Minibinder design review: DUF4189 domain-containing protein

The target was a DUF4189 domain-containing protein from Stenotrophomonas.

Target sequence: MRTTIVVAMLLVAGSISTANAAQCYQGRATVRQNAPANMCTQVEKGYANTGKGPLTHEGCTAAKNQAATKLRARLQQTCRAYVQTNESCTVITAPTCT

Starting binder, 92 residues: NIIIIKIILKNYKIQKEVIEQKYFDLLEDLEDIRYKILKKIRKTKINSKRREKILKRIYQRIKKIIKRKKKREIRILEIKFKIQILIVLLLA

All structures and changes in binding described here were computed, not measured.

The first mutant combined D32N, K39N and K80Q. In the binder's first helix, D32 had hydrogen-bonded to target N49 and salt-bridged target R74, while K39 sat near the like-charged target R80. In its second helix, K80 had bonded to target S15. Against the starting binder, the mutant won on predicted affinity and became the working design. N32 hydrogen-bonded to target N49 and R74, N39 bonded to that arginine's backbone, and Q80 made no lasting contact. Relief of charge repulsion may have helped, though no mutation was isolated.

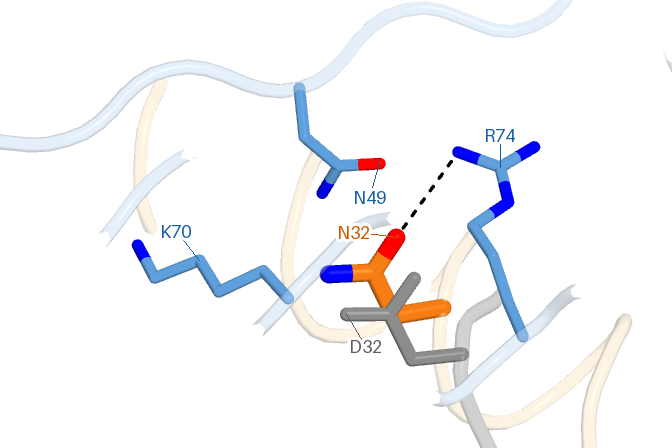
D32N beside target N49, K70 and R74, with the old side chain gray, the new one orange and target residues blue. The close-ups each come from a single predicted structure, whose polar contacts are dashed; some don't hold up in repeat predictions, and the text doesn't count them.

Next came I14V and E28N. Binder I14 had only grazed target A21 and T93, whereas E28 rested against target N49 and T50, hydrogen-bonded to the T50 side chain and backbone, and salt-bridged target K70. The mutant was classed as strongly affinity-lowering in the prediction. V14 was equally peripheral, but N28 merely brushed target T50. The shorter, neutral side chain probably could not replace glutamate's polar network.

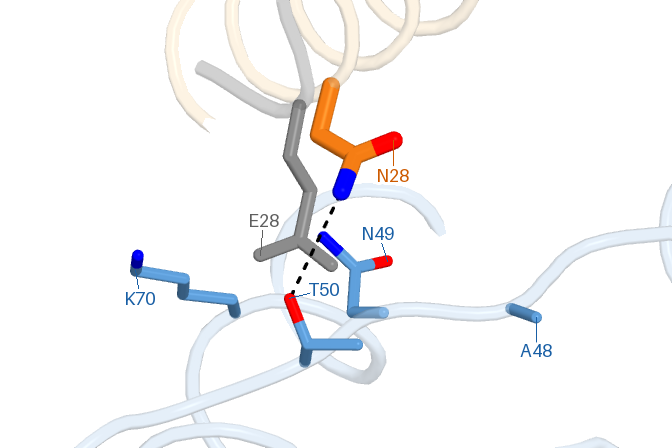
E28N with target A48, N49, T50 and K70.

Of the binder residues changed by I7A, E17A and L90I, only E17 had engaged the target, lying against T93 and hydrogen-bonding to it. According to the structural model, binding was essentially unaffected, and the working design stayed. A17 still touched target T93, and binder Q80 gained a bond to target S17. The glutamate's hydrogen bond appeared dispensable.

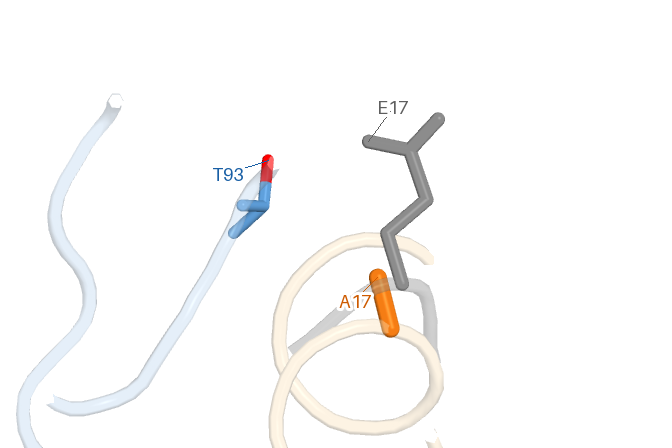
E17A with target T93.

E17T, E28L and Y35Q altered the binder's contact with target T93, its network around target T50 and K70, and a tyrosine lying against target Y47 and R74. This mutant lost heavily to the working design on predicted affinity. No reliable binding arrangement emerged. Leucine can supply neither glutamate's charge nor its side-chain hydrogen bonds, a plausible cause, although losing the aromatic ring may also have mattered.

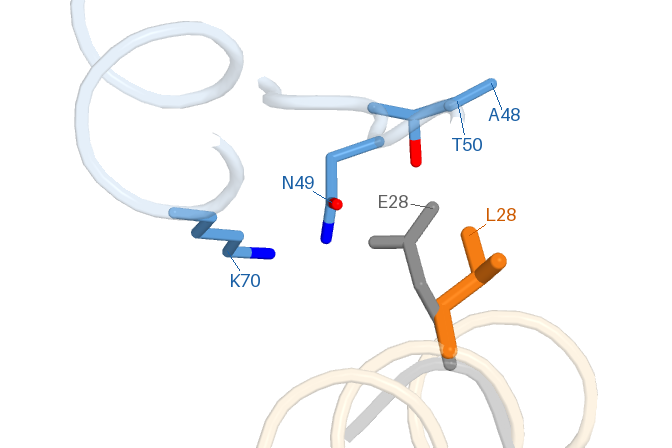
E28L overlaid on the earlier design's pose, with target A48, N49, T50 and K70.

E31D shortened a binder glutamate that leaned on and salt-bridged target R74, while Q80Y replaced a residue with no stable partner. The prediction marked the pair as affinity-preserving, and it was not adopted. D31 kept the salt bridge, and Y80 only skimmed target A13, G14 and S17. Charge may have mattered more than length at position 31.

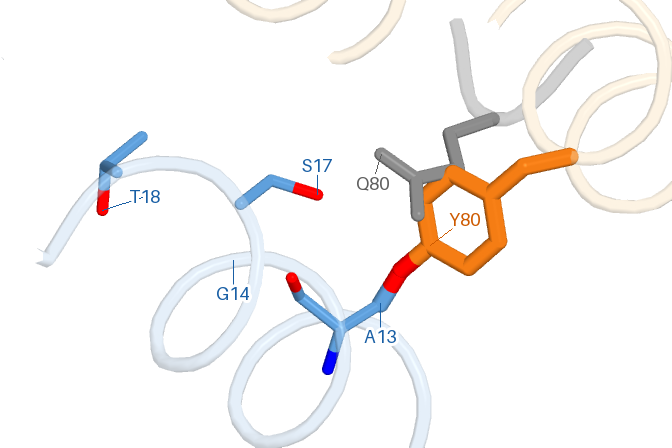
Q80Y with target A13, G14, S17 and T18.

D25F and N32D changed the binder's salt-bridge partner for target K52 and the asparagine bonded to target N49 and R74. In the model, they sharply decreased binding. F25 spread across target Q26, T50, G51, K52 and I92, while D32 bonded only to N49, and binder N39 lost its backbone bond. The added nonpolar contact apparently could not pay for the lost polar interactions.

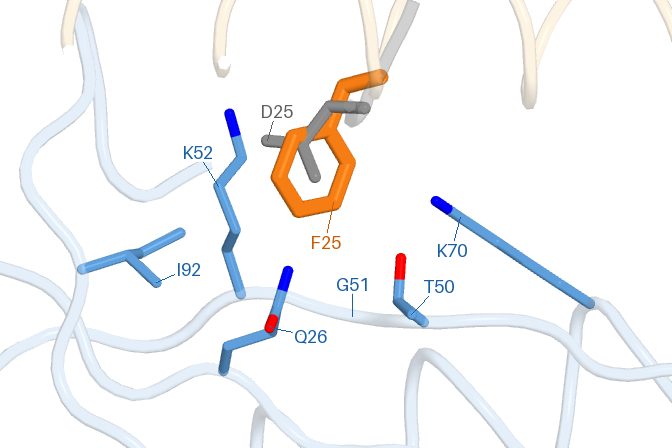
D25F with target Q26, T50, G51, K52 and I92.

D25N and D29V removed the binder aspartate paired with target K52 and another at the fringe of target K70. Against the working design, predicted affinity was far lower. The model could not place the binder reliably. Asparagine keeps roughly aspartate's shape, so the result suggested that these lysines favor negative charge, without separating the two positions.

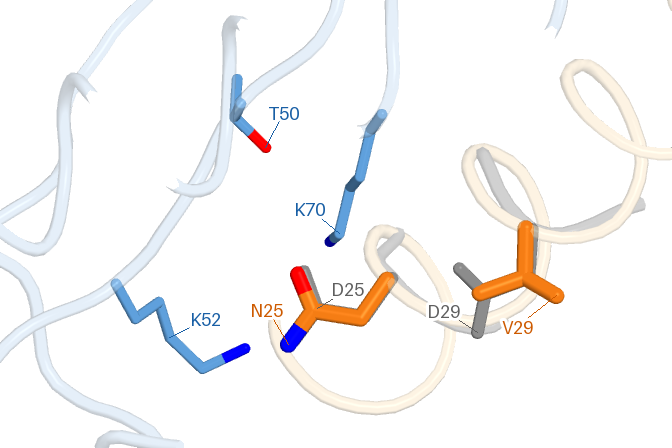
D25N and D29V overlaid on the earlier design's pose, with target T50, K52 and K70.

V18M, E28A and Y35F changed binder residues that had touched target A21 and P95, target N49, T50 and K70, and target Y47 and R74, respectively. The combination was predicted to be strongly affinity-lowering. Its position on the target was uncertain. Alanine removed the whole acidic group at position 28, making that mutation the leading suspect.

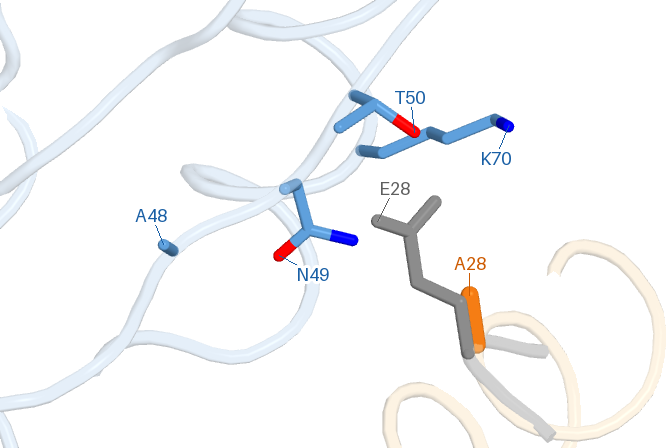
E28A overlaid on the earlier design's pose, with target A48, N49, T50 and K70.

N32H replaced the binder asparagine linking target N49 and R74, and I83M changed a residue without regular target contact. According to the model, binding decreased greatly. H32 lay against target K70 and made neither of the old hydrogen bonds, while M83 remained uninvolved. The ring probably could not reproduce the small amide's geometry.

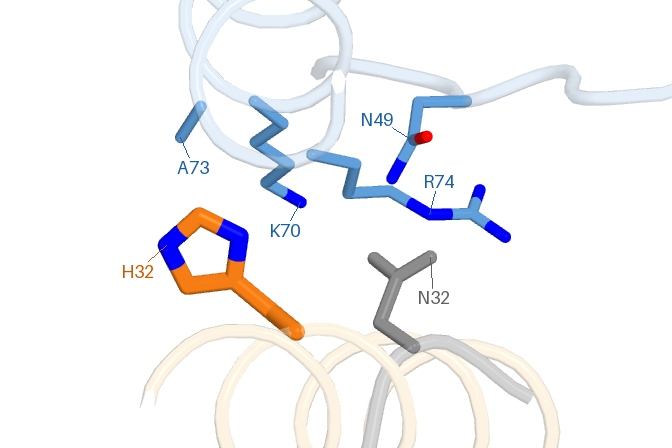
N32H with target N49, K70, A73 and R74.

The next mutant carried F24T, Y35F and Q84I. Binder F24 had rested on target T50, Y35 on target Y47 and R74, and Q84 lightly on target S15. It lost to the working design on predicted affinity. The binder shifted, and T24 and I84 made no lasting contacts, although F35 kept the tyrosine's partners. Losing the ring over target T50 was one plausible cause.

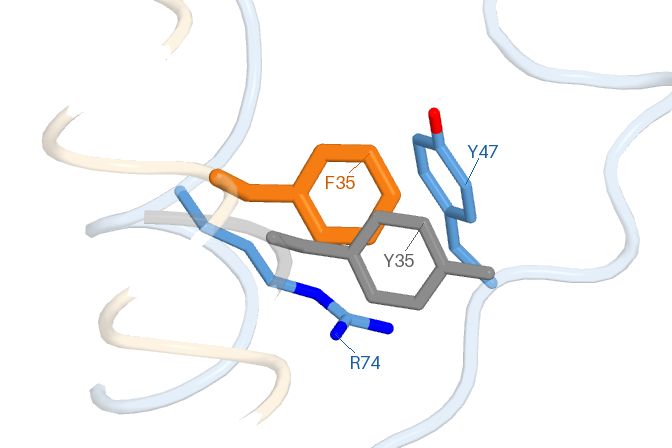
Y35F with target Y47 and R74.

F24Y added a hydroxyl to the binder ring on target T50, and E28R reversed the charge paired with target K70. The prediction classed the pair as strongly affinity-lowering. No dependable complex was modelled. Arginine would be expected to repel that lysine, so the result said little about tyrosine at position 24.

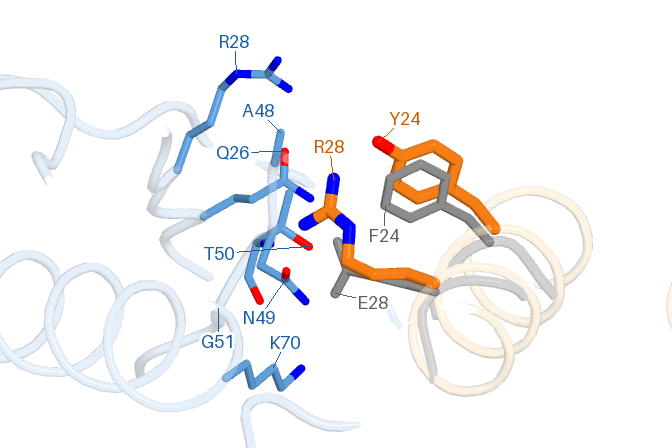
E28R and F24Y overlaid on the earlier design's pose, with target Q26, R28, N49, T50 and K70.

Q21L replaced a binder glutamine lying against target I92 and A94, while E28D shortened the acid held by target T50 and K70. Modelled binding decreased sharply. Again the binder had no trustworthy placement. Because aspartate kept the charge, reach may also matter at position 28, though Q21L could have contributed.

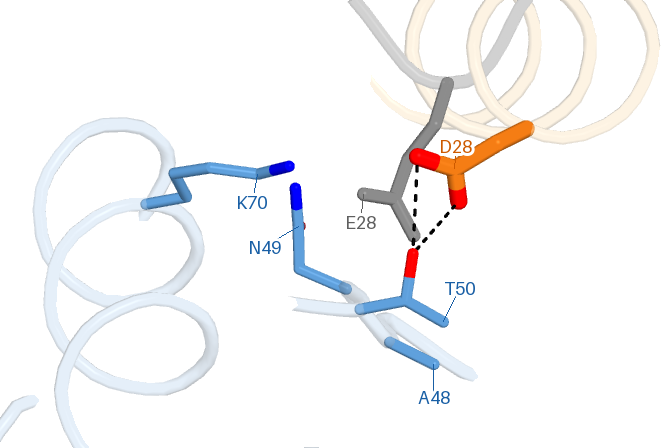
E28D with target A48, N49, T50 and K70.

V18M, E31Q and N32P changed the binder's contact with target A21 and P95, its salt bridge to target R74, and its hydrogen bonds to target N49 and R74. The mutant fell far behind the working design on predicted affinity. The binder moved, with M18 keeping its neighbors, Q31 touching target R74 without a salt bridge, and P32 disengaging. Binder N39 also lost its bond. Weaker engagement of the arginine and proline's tendency to distort helices were both likely factors.

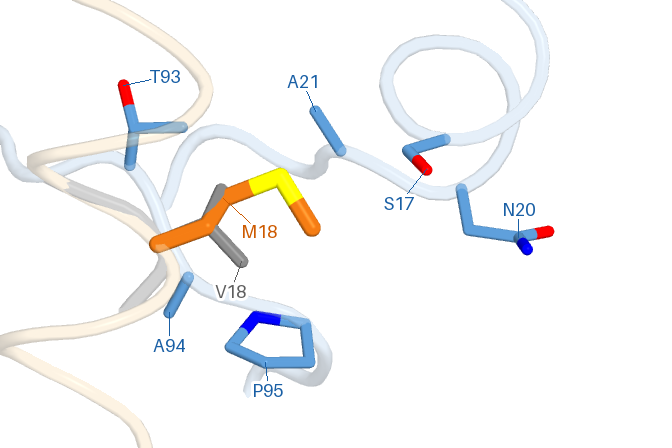
V18M with target A21, T93, A94 and P95, the old binder overlaid on the new pose.

F24H and K36I changed binder residues resting on target T50 and A73, respectively. The pair was predicted to be affinity-enhancing and became the working design. H24 and I36 kept those partners, while binder E17 gained a bond to the backbone of target T93 and binder D29 a salt bridge to target K70. Histidine preserved a ring, and isoleucine plausibly suited the alanine while removing positive charge near target K70 and R74. Neither could be credited alone.

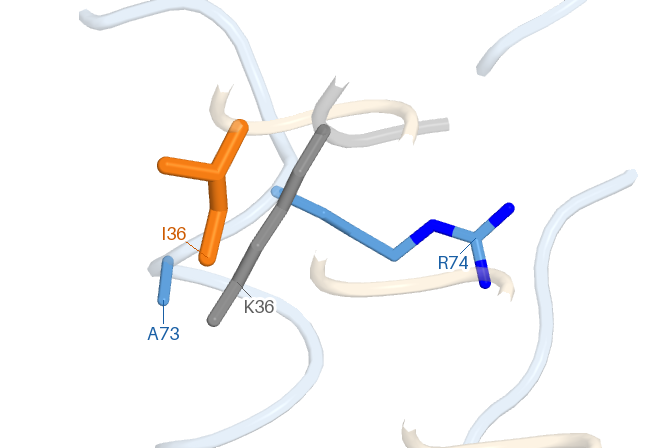
K36I with target A73 and R74.

N39M replaced the binder asparagine bonded to the backbone of target R74, and Q84E changed a residue now skirting target L10, A13 and G14. The model left binding about unchanged, so neither was kept. M39 lay against target R74 and L75, and E84 against target L10. Nonpolar contact may have compensated for the missing hydrogen bond.

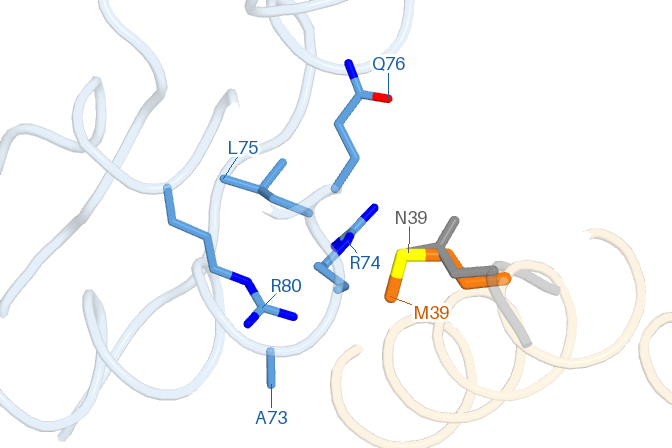
N39M with target R74, L75, Q76 and R80.

Q21S trimmed the binder side chain touching target I92 and A94, while R50K and R51N changed second-helix residues with no stable target partners. The mutant tied with the working design on predicted affinity and was not adopted. S21 retained only target A94, and binder D29 lost its salt bridge. Neither that bridge nor the target I92 contact seemed essential.

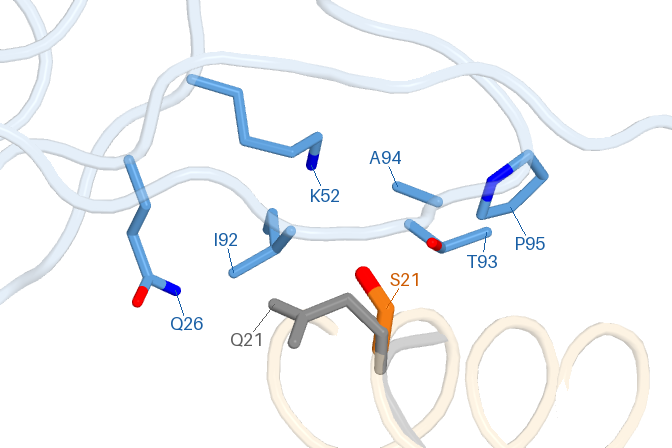
Q21S with target I92, T93, A94 and P95.

E28Y, I36F and N39W put aromatic rings where the binder had engaged target T50 and K70, target A73, and the backbone of target R74. The set was classed as strongly affinity-lowering in the prediction. The model found no convincing arrangement. Losing the glutamate again was a likely cause, perhaps compounded by crowding.

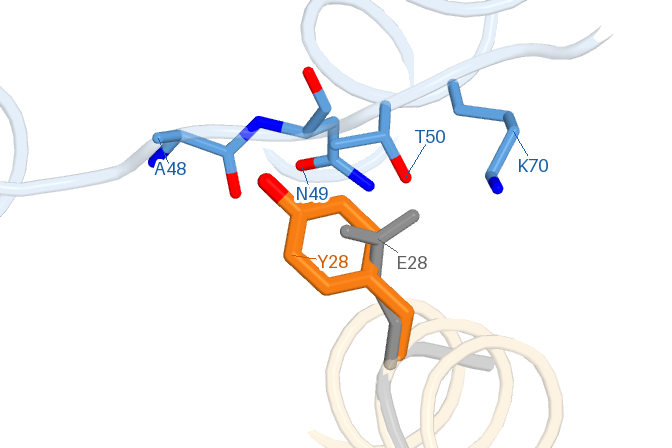
E28Y overlaid on the earlier design's pose, with target A48, N49, T50 and K70.

Q21F, I36V and L91Y changed binder residues touching target I92 and A94, target A73, and target V6, respectively. According to the model, binding decreased greatly. F21 kept only target I92, V36 scarcely reached target A73, and Y91 stayed on target V6. Bulk at position 21 or shorter reach at 36 may have hurt, but these modest contact changes did not explain so large a drop.

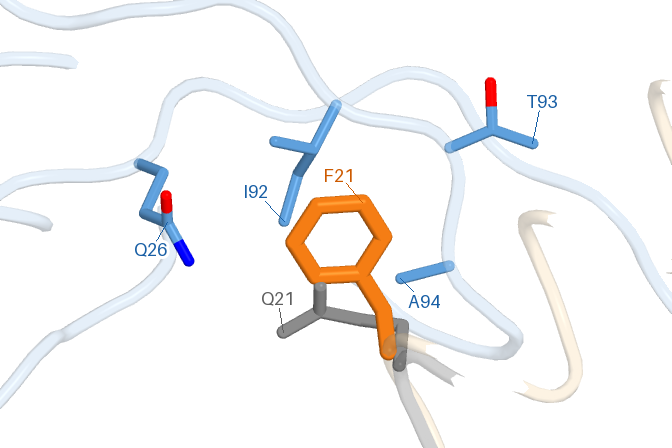
Q21F with target Q26, I92, T93 and A94.

I36S replaced the binder isoleucine on target A73, and I87F enlarged a residue that by now had no consistent target contact. Against the working design, the mutant lost on predicted affinity. F87 reached target M9, but S36 disengaged and binder D29 lost its salt bridge. Serine was probably too small and polar to cover the alanine.

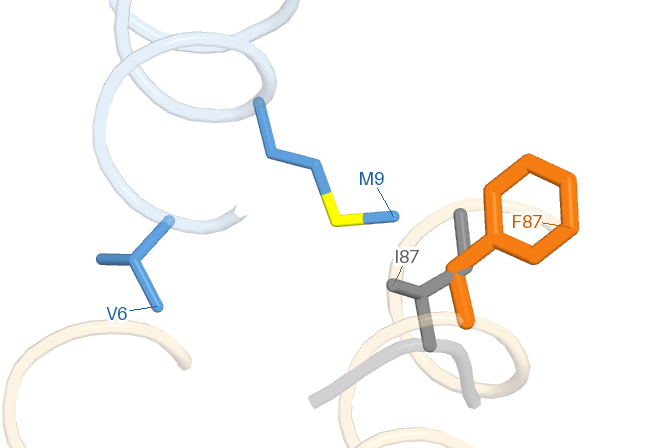
I87F with target V6 and M9.

The best design overall carried D32N, K39N, K80Q, F24H and K36I. It was predicted to bind better than the starting binder, with a confidently modelled interface.

Final sequence: NIIIIKIILKNYKIQKEVIEQKYHDLLEDLENIRYIILNKIRKTKINSKRREKILKRIYQRIKKIIKRKKKREIRILEIQFKIQILIVLLLA

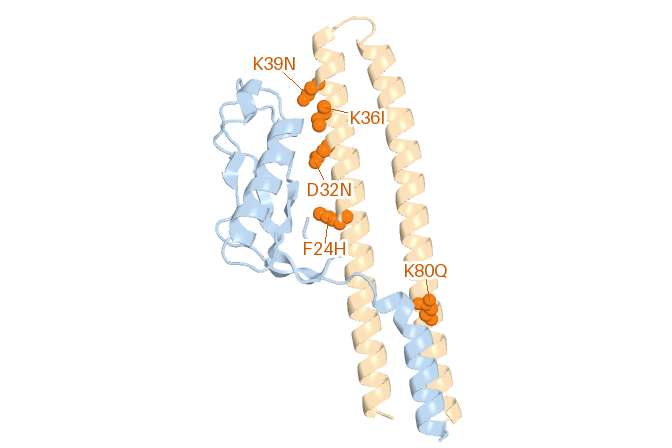
The final complex, with the target pale blue, the binder pale orange and side chains differing from the start as orange spheres.

The predictions favored an interface carried by the binder's first helix, with acids facing the target's positive residues. Since mutations always came in groups, single-position preferences remained inferences. The best supported was binder E28, which engaged target N49, T50 and K70. Every mutant replacing it, even with aspartate, had much weaker predicted binding. The models also favored aspartate at binder position 25 for target K52, an acid at 31 for target R74, and asparagine at 32 to link target N49 and R74.

Around that polar core, the predictions favored a ring such as histidine at binder position 24 over target T50, and isoleucine at 36 against target A73. Binder Y35 on target Y47 and R74, and V18 on target A21 and P95, were retained without clear tests. Position 39 accepted asparagine or methionine, 17 accepted alanine and 21 accepted serine, while the second helix made little contact. The predictions argued against removing the acids at 25 and 28, placing histidine or proline at 32, and shrinking 36, and more tentatively against large nonpolar residues at 21 and positive charge facing the target's basic patch.